# Side-chain requirements of a minibinder against ribonuclease VapC

The target is ribonuclease VapC.

Target sequence: MNELTFVDTNVLVYCRDADERDKQPGAQAWLEALWRFRTGRVSIQVLAEYYVTVTRKLDPGLSVDRARADVATLRAWRPAALDYGALEAAWTIQNRHRLSWWDALIVAAAQRLGCRYLLSEDFQDRQRFEELEVINPFLHAPEKILGLP

Starting minibinder sequence: SKLGPPLTFLKIGDVAVAVNRAIKAGDKKRTRKATIELQRLLKEFKRMDPDTYGHALEVVAFALSQ

Predicted complex (target, then binder):
Amino acid sequence: MNELTFVDTNVLVYCRDADERDKQPGAQAWLEALWRFRTGRVSIQVLAEYYVTVTRKLDPGLSVDRARADVATLRAWRPAALDYGALEAAWTIQNRHRLSWWDALIVAAAQRLGCRYLLSEDFQDRQRFEELEVINPFLHAPEKILGLP
Amino acid sequence: SKLGPPLTFLKIGDVAVAVNRAIKAGDKKRTRKATIELQRLLKEFKRMDPDTYGHALEVVAFALSQ
Repeated sequence: MNELTFVDTNVLVYCRDADERDKQPGAQAWLEALWRFRTGRVSIQVLAEYYVTVTRKLDPGLSVDRARADVATLRAWRPAALDYGALEAAWTIQNRHRLSWWDALIVAAAQRLGCRYLLSEDFQDRQRFEELEVINPFLHAPEKILGLP
Repeated sequence: SKLGPPLTFLKIGDVAVAVNRAIKAGDKKRTRKATIELQRLLKEFKRMDPDTYGHALEVVAFALSQ
């Protein structure tokens, strides 16, 4: 059984950020592995943050039509909705772990999707939220974590 | 090594956007060139990743509708 991995916004952004020469290959290797095995997951929040970042913050950035095509492509990862249940789950996580609101929403989405891993540079590497384990994609190769041949 | 190309699964969208832009610009030479590239990528994608080929076609339709 292939375990699911939730992908944080910045990991997606590194794949498009031409100025991040050191981080882009690692991010790309992770996303290629997750795509191949169909075990990558995202949320609507991640896609919305990605869109704003790549269209408004990167220089050079993506045009609107390319960013929207990226979002459409990532629909294959069954993005979690930001519904009221997501808010309630995030409140519980925020109280327990003292996270920012937006970080608590990310953790809540990953847990509600049943993810084993949260792929992120922004959380502490190897931190656990119950069954969910944070993996920094620039410290760990996908082959080792995912048990790939 | 230099900056890597866009991930393979994102490249279908990139080229479909390029086709749509060329059509909107009325640039027949550019439209033909981009369409040939899109057809090549779709054929390659169908061979290499057949389980997601239907989704790739949906992305192309989305891009061309913009």

All structures and outcomes described here are computed predictions, and none is a laboratory measurement.

## 1. G4Y

Gly4 lies in a binder loop and has no stable contact with the target. Once G4Y is introduced, the predicted interaction remains about as strong as in the parent, meaning the best design so far, here the starting sequence. Tyr4 only grazes target Gln28, while binder His55 gains target Arg75 and binder Leu10 loses target Arg16. The ring probably buries too little surface to matter, and the mutation is not kept.

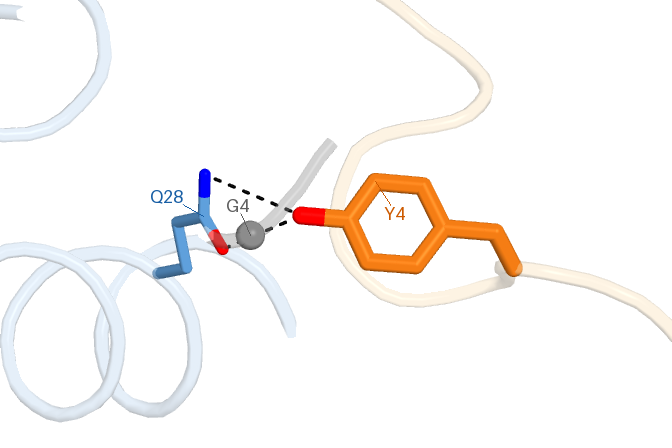
G4Y near target Gln28, with the old binder laid onto the new pose, the old side chain in gray, the new one in orange and the target in blue. Dashes in these pictures mark polar contacts in a single prediction; a bond that most other predictions lack is treated as absent in the text.

## 2. F45M and T52H

Binder Phe45, in helix 2, brushes target Trp35, and Thr52, in helix 3, packs against it. The two mutations leave the predicted hold on the target far tighter than the parent's. Met45 has no lasting contact, whereas His52 hydrogen-bonds to Trp35 and packs against both it and target Arg38. Binder Leu3 also gains target Pro60, Gly61 and Leu62. Histidine offers a flat ring with polar atoms, which plausibly suits a site made of tryptophan and arginine, although this design cannot separate the mutations. Both are carried forward.

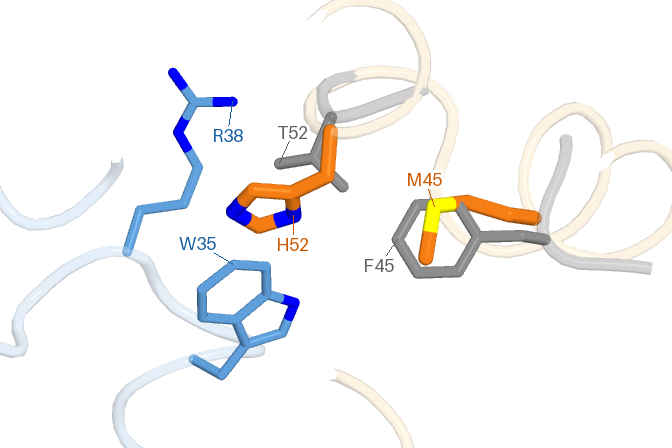
T52H and F45M with target Trp35 and Arg38.

## 3. L10K and F62Y

Leu10, in binder helix 1, rests on target Asp70 and Thr73, and Phe62, in helix 3, on target Arg68 and Ala72. The binder bearing L10K and F62Y is predicted to stick far worse than the parent. It cannot be placed reliably on the target, so its contacts are unknown. Burying a lysine charge near target Arg16 may be costly despite the neighbouring Asp70, but the tyrosine hydroxyl could also contribute. Neither mutation is kept.

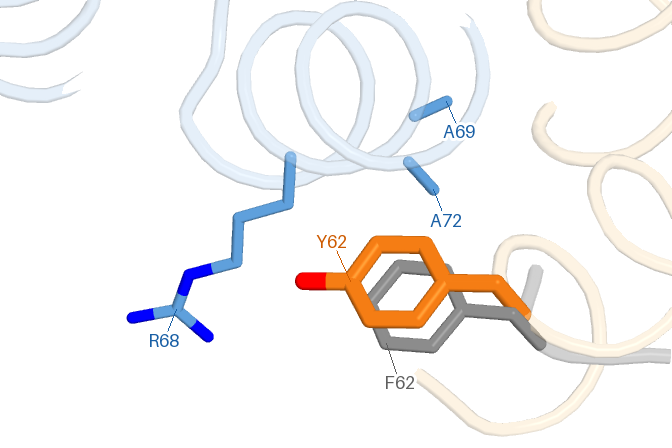
F62Y laid onto the earlier design's pose, with target Arg68, Ala69 and Ala72.

## 4. P6F and M48Q

Binder Pro6, early in helix 1, makes only glancing contact with target Arg16, and Met48, in helix 2, has no steady partner. Predicted binding strength for the P6F and M48Q variant is far higher than for the parent.

Phe6 packs against target Leu31, Glu32 and Trp35, and both it and binder Leu7 form backbone hydrogen bonds to Glu32. Binder Pro5 now meets Trp35, Leu3 loses its contacts, and Gln48 stays out of the interface. The phenyl ring probably covers a hydrophobic patch, and replacing proline frees a backbone NH for hydrogen bonding. A contribution from M48Q cannot be excluded, and both mutations enter the parent.

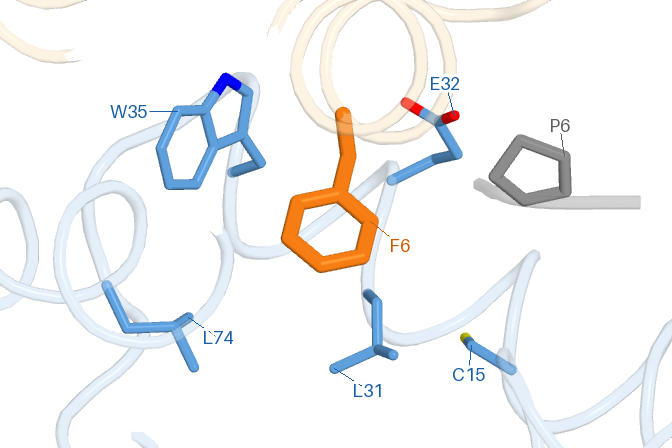
P6F with target Cys15, Leu31, Glu32, Trp35 and Leu74, the old binder laid onto the new pose.

## 5. F9N

Phe9, in binder helix 1, lies against target Trp35 and Thr73. The predicted consequence of F9N is that binding roughly holds. Asn9 retains Trp35 but gives up Thr73, while binder Leu10 settles onto target Asp70 and Thr73 and binder Phe6 reaches target Leu74. These neighbours may compensate for the missing ring. The parent stays as it is.

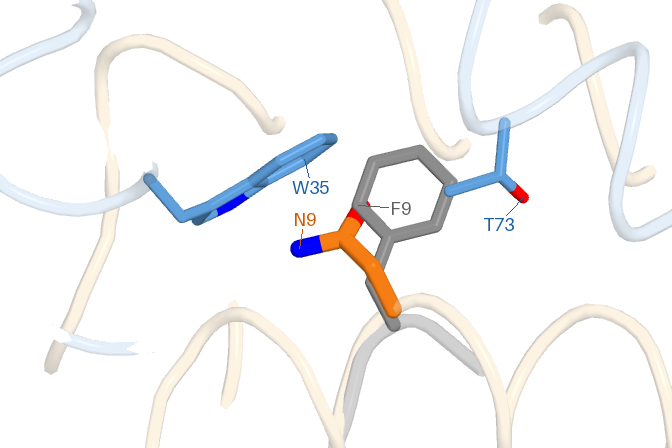
F9N beside target Trp35 and Thr73.

## 6. F6L and L10M

In helix 1, binder Phe6 covers target Leu31, Glu32 and Trp35, while Leu10 only skims target Arg16, Asp70 and Thr73 in this parent. Once F6L and L10M are introduced, the modelled interaction persists essentially unaltered. Leu6 preserves the packing partners and backbone hydrogen bond of Phe6, and Met10 lies against target Cys15 and Arg16. Both replacements remain sizeable and hydrophobic, which probably explains the tolerance. Neither is adopted.

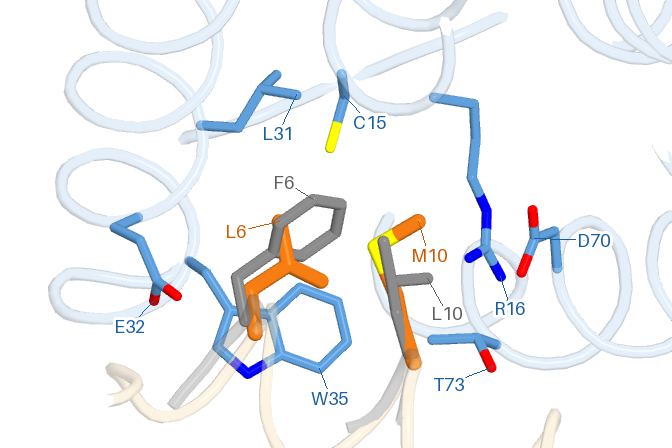
F6L and L10M among target Cys15, Arg16, Leu31, Glu32, Trp35, Asp70 and Thr73.

## 7. F6D and F9W

Binder Phe6 and Phe9 share target Trp35, with the former also touching target Leu31 and Glu32 and the latter Thr73. F6D and F9W leave the computed hold on the target far looser than the parent's. Asp6 makes no persistent contact and binder Pro5 loses Trp35, although Trp9 packs against Leu31, Trp35 and Thr73. A carboxylate is probably ill suited to a hydrophobic patch bordered by acidic Glu32, but the bulk of Trp9 may add to the loss. Both mutations are discarded.

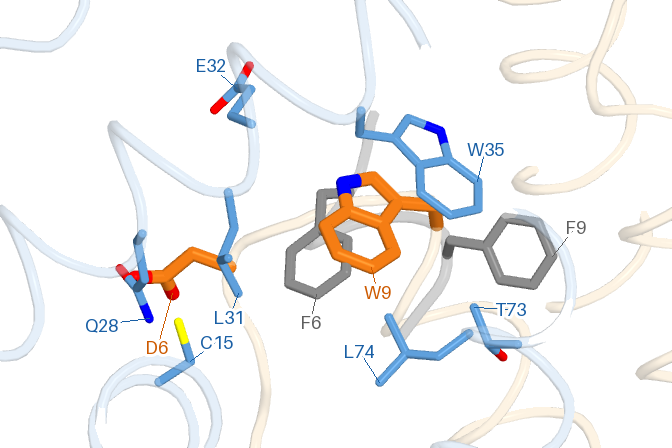
F9W and F6D with target residues including Leu31, Glu32, Trp35 and Thr73.

## 8. F6D and H52S

Binder Phe6 sits on target Leu31, Glu32 and Trp35, while His52, in helix 3, hydrogen-bonds to Trp35 and packs against it and target Arg38. The binder bearing F6D and H52S is expected to stick much less well than the parent. Asp6 merely brushes target Gln28 and Glu32, binder Pro5 leaves Trp35, and binder Leu7 loses its backbone bond to Glu32. Ser52 still touches Trp35 and hydrogen-bonds to Arg38. A second large loss with Asp6 casts suspicion on that charge, though again it is not tested alone. The parent is retained.

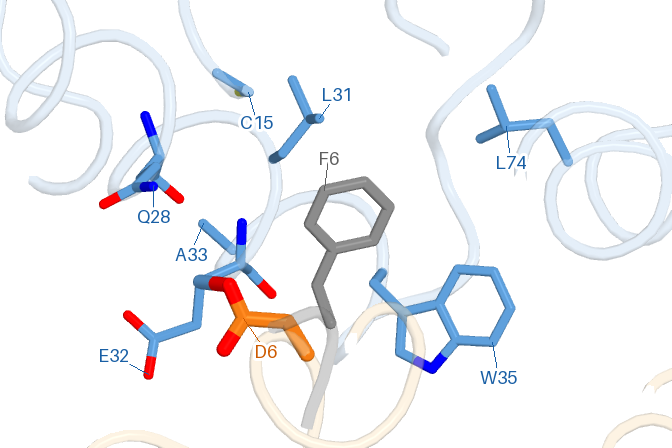
F6D with target residues including Gln28, Leu31, Glu32 and Trp35.

## 9. M45F

Met45, in binder helix 2, has no stable target contact, and M45F restores the starting residue. Binding strength for this variant is predicted to be higher than for the parent. Phe45 also lacks a stable contact, so direct interactions do not explain the gain. Elsewhere, binder Gly4 forms a backbone hydrogen bond to target Glu32, binder Leu7 packs against that glutamate, and binder Phe6 reaches target Leu74, while binder Phe62 loses target Ala72.

The ring may improve packing within the binder and thereby position helix 1. The result also suggests that T52H drove the gain in design 2, although the background has since changed. M45F is carried forward.

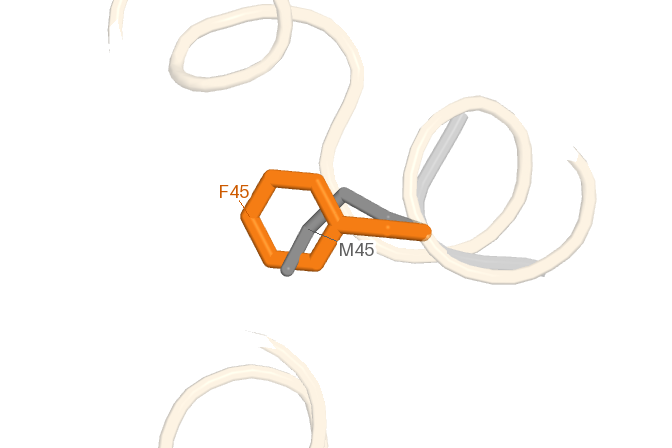
M45F, with no target residue close enough to be drawn.

## 10. P5N and D49N

Binder Pro5, at the start of helix 1, packs against target Trp35. Asp49, in a binder loop, hydrogen-bonds to Trp35 and forms a salt bridge with target Arg38. Once P5N and D49N are introduced, the predicted interaction weakens greatly. Asn5 makes a backbone hydrogen bond to target Glu32, but the packing on Trp35 is gone and binder Gly4 loses its own bond to Glu32. Asn49 keeps the hydrogen bond but, being neutral, cannot form the salt bridge. Either change could account for the decline, and neither is kept.

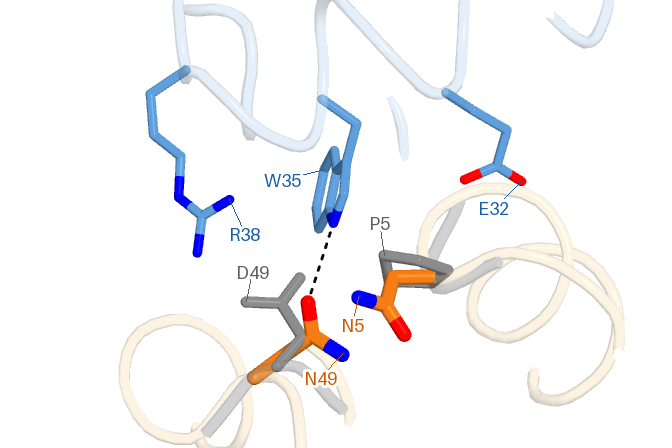
P5N and D49N with target Glu32, Trp35 and Arg38.

## 11. G4A and D49L

Both positions lie in binder loops: Gly4 bonds through its backbone to target Glu32, and Asp49 engages target Trp35 and Arg38. G4A and D49L leave the modelled hold far looser than the parent's. No dependable arrangement of the complex emerges. Leucine cannot reproduce the polar interactions of aspartate, and alanine may restrict a backbone conformation open to glycine, but both explanations are conjectural. The design is set aside.

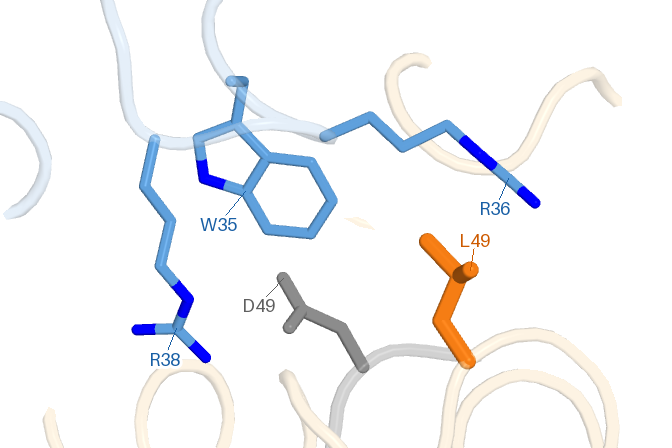
D49L near target Trp35, Arg36 and Arg38.

## 12. F6L and E58Q

Binder Phe6 now contacts target Leu31, Glu32, Trp35 and Leu74, whereas Glu58, in helix 3, scarcely reaches target Arg75. The binder bearing F6L and E58Q is predicted to stick about as well as the parent. Leu6 keeps Leu31, Trp35 and the backbone bond to Glu32, and Gln58 has no steady partner. As in design 6, leucine appears large enough to cover the central part of the patch. The parent is unchanged.

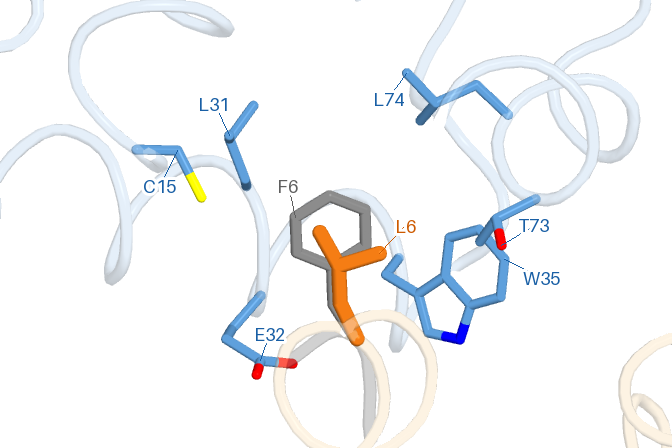
F6L among target Cys15, Leu31, Glu32, Trp35, Thr73 and Leu74.

## 13. F6V

F6V alone replaces the binder ring that spans target Leu31, Glu32, Trp35 and Leu74. Computed binding strength for this variant is lower than for the parent. Val6 keeps the backbone hydrogen bond and all packing partners except Leu74, and binder Gln66 loses its contacts with target Asp65. Losing Leu74 is not a sufficient explanation, because the tolerated Leu6 lacks it too. More probably, the short, β-branched valine fills the patch less fully or suits the helix less well. Phe6 is retained.

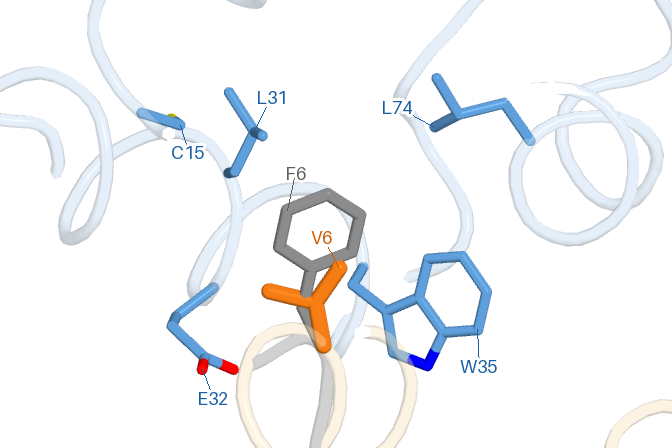
F6V with target Cys15, Leu31, Glu32, Trp35 and Leu74.

## 14. E58Q

Binder Glu58, in helix 3, has only marginal contact with target Arg75. For E58Q on its own, the predicted consequence is that binding holds at about the parent's level. Gln58 makes no lasting contact, suggesting that the charge at this peripheral position contributes little, in agreement with design 12. The mutation is not carried forward.

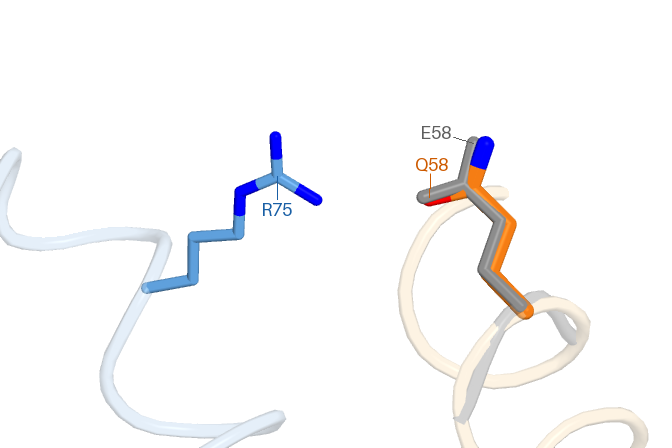
E58Q beside target Arg75.

## 15. G4A and D14N

Binder Gly4 makes a backbone bond to target Glu32. Asp14, in binder helix 1, forms salt bridges with target Arg16 and Arg66, although it lies near the like charge of target Asp70. Once G4A and D14N are introduced, the predicted interaction weakens sharply. The binder's position becomes too uncertain to assign contacts. Losing the salt bridges may outweigh any relief of repulsion, but G4A also appears in design 11 and could contribute to both losses. Neither mutation is kept.

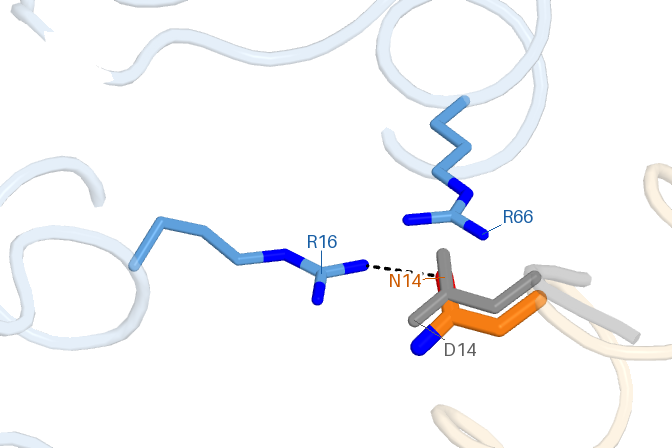
D14N with target Arg16 and Arg66.

## 16. P5V and L10K

In binder helix 1, Pro5 lies against target Trp35, and Leu10 against target Asp70 and Thr73. P5V and L10K leave the expected hold on the target much looser than the parent's. As in design 3, which shares L10K, no trustworthy bound structure is obtained. The recurrence is consistent with a penalty for lysine at position 10, but removing the proline may be harmful in itself. The parent stands.

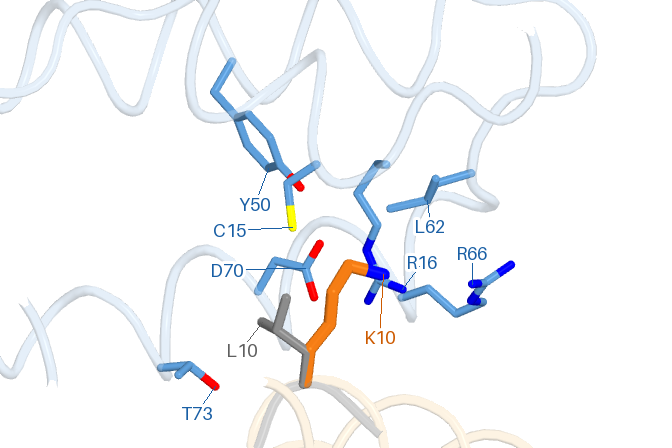
L10K laid onto the earlier design's pose, with target residues including Arg16, Arg66, Asp70 and Thr73.

## 17. P5Y

Here binder Pro5, which packs against target Trp35, is mutated alone. The binder bearing P5Y is predicted to stick far worse than the parent. Like Asn5 in design 10, Tyr5 makes a backbone hydrogen bond to target Glu32, while the Trp35 packing and the bond from binder Gly4 disappear. New packing of binder Asp51 on target Arg38 and binder Phe62 on target Ala72 does not compensate. Proline probably both fits the tryptophan and shapes the start of the helix, roles that a larger ring does not take over. Pro5 is retained.

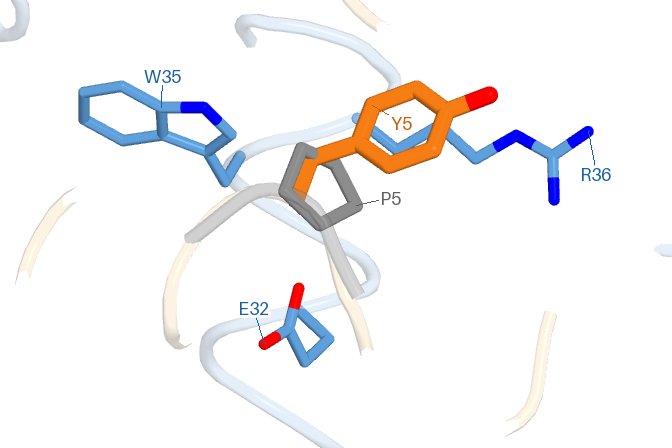
P5Y near target Glu32, Trp35 and Arg36.

## 18. L7V and F9Y

In helix 1, binder Leu7 packs against target Gln28 and Glu32 and bonds to the latter through its backbone, while binder Phe9 touches target Trp35 and Thr73. Predicted binding strength for the L7V and F9Y variant is far lower than for the parent.

Val7 keeps its backbone bond but packs only against Gln28, and Tyr9 adds a hydrogen bond to the Thr73 backbone. Binder Gly4 loses its bond to Glu32, and binder His55 loses both its packing on Thr73 and its bond to the backbone of target Ala72. The hydroxyl may displace His55, or valine may disturb the start of helix 1. Both mutations are discarded.

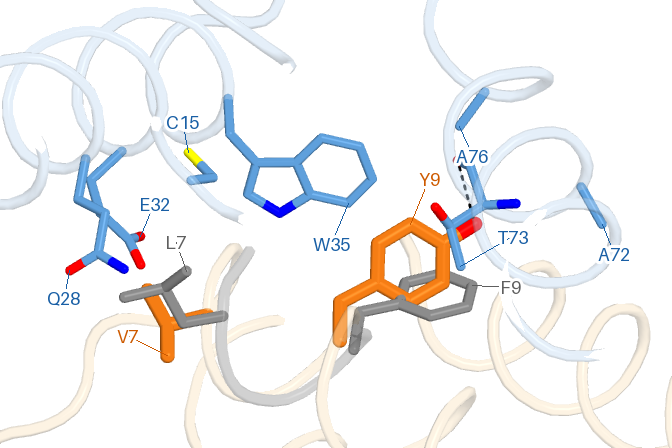
F9Y and L7V with target residues including Gln28, Glu32, Trp35, Ala72 and Thr73.

## 19. R21K

Arg21, in binder helix 1, hydrogen-bonds to target Ser63 and forms a salt bridge with target Asp65. Modelled binding strength for the R21K variant is about level with the parent's. Lys21 holds neither contact steadily, and binder Gln66 loses its bond to the Asp65 backbone. These polar interactions may contribute little because water competes for them. The mutation is not adopted.

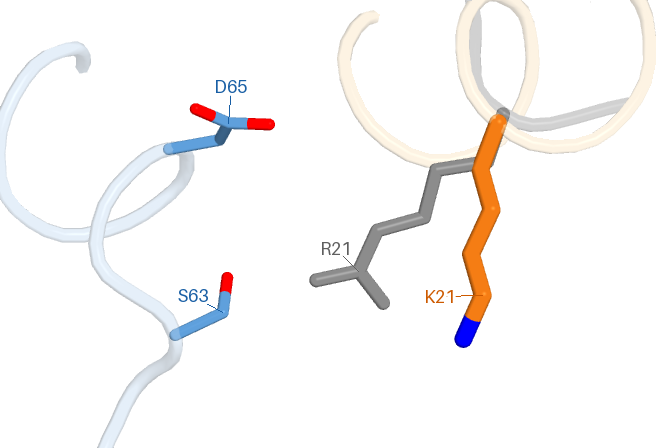
R21K with target Ser63 and Asp65.

## The resulting binder and the preferences of VapC

Design 9 is the best overall and is predicted to bind far better than the starting sequence, with a confidently modelled interface. It carries P6F, M48Q and T52H, position 45 having returned to phenylalanine.

Final sequence: SKLGPFLTFLKIGDVAVAVNRAIKAGDKKRTRKATIELQRLLKEFKRQDPDHYGHALEVVAFALSQ

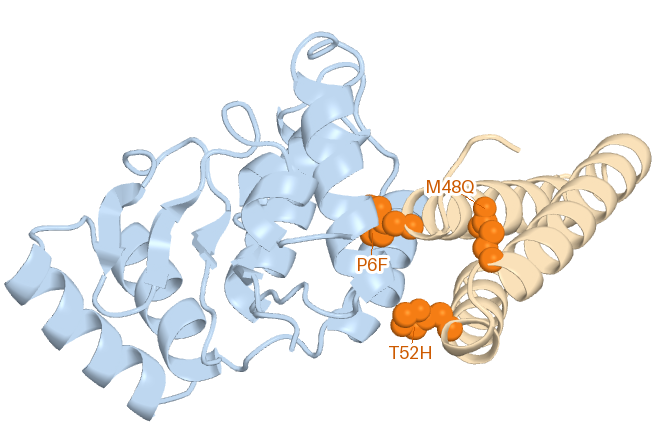
The whole final complex, with the target in pale blue, the binder in pale orange and the side chains that differ from the start as orange spheres.

The predictions favor a binder that surrounds target Trp35 and covers the adjoining surface at Leu31 and Glu32. On one side, this calls for proline at binder position 5 and a sizeable hydrophobic residue, phenylalanine or leucine, at position 6, with binder Gly4, Phe6 and Leu7 making backbone hydrogen bonds to Glu32. On the other, the favored designs place an acid at position 49 and histidine at position 52 against target Trp35 and Arg38. Phenylalanine is preferred to methionine at position 45, apparently as indirect support.

Further along the interface, the best design keeps hydrophobic Leu10 against target Asp70 and Thr73, and acidic Asp14 paired with target Arg16 and Arg66. The case for these residues, as for binder positions 4, 7, 49 and 52, rests on paired mutations. Binder His55, Val59 and Phe62 line the target helix from Arg68 to Ala76, but their individual importance is untested. The predictions tolerate asparagine at binder position 9, lysine at 21 and glutamine at 58.

The clearest changes to avoid are tyrosine at position 5 and, less severely, valine at position 6. With less certainty, the predictions also disfavor aspartate at 6, lysine at 10, alanine at 4, the combination of Val7 and Tyr9, and removal of the negative charge at 14 or 49.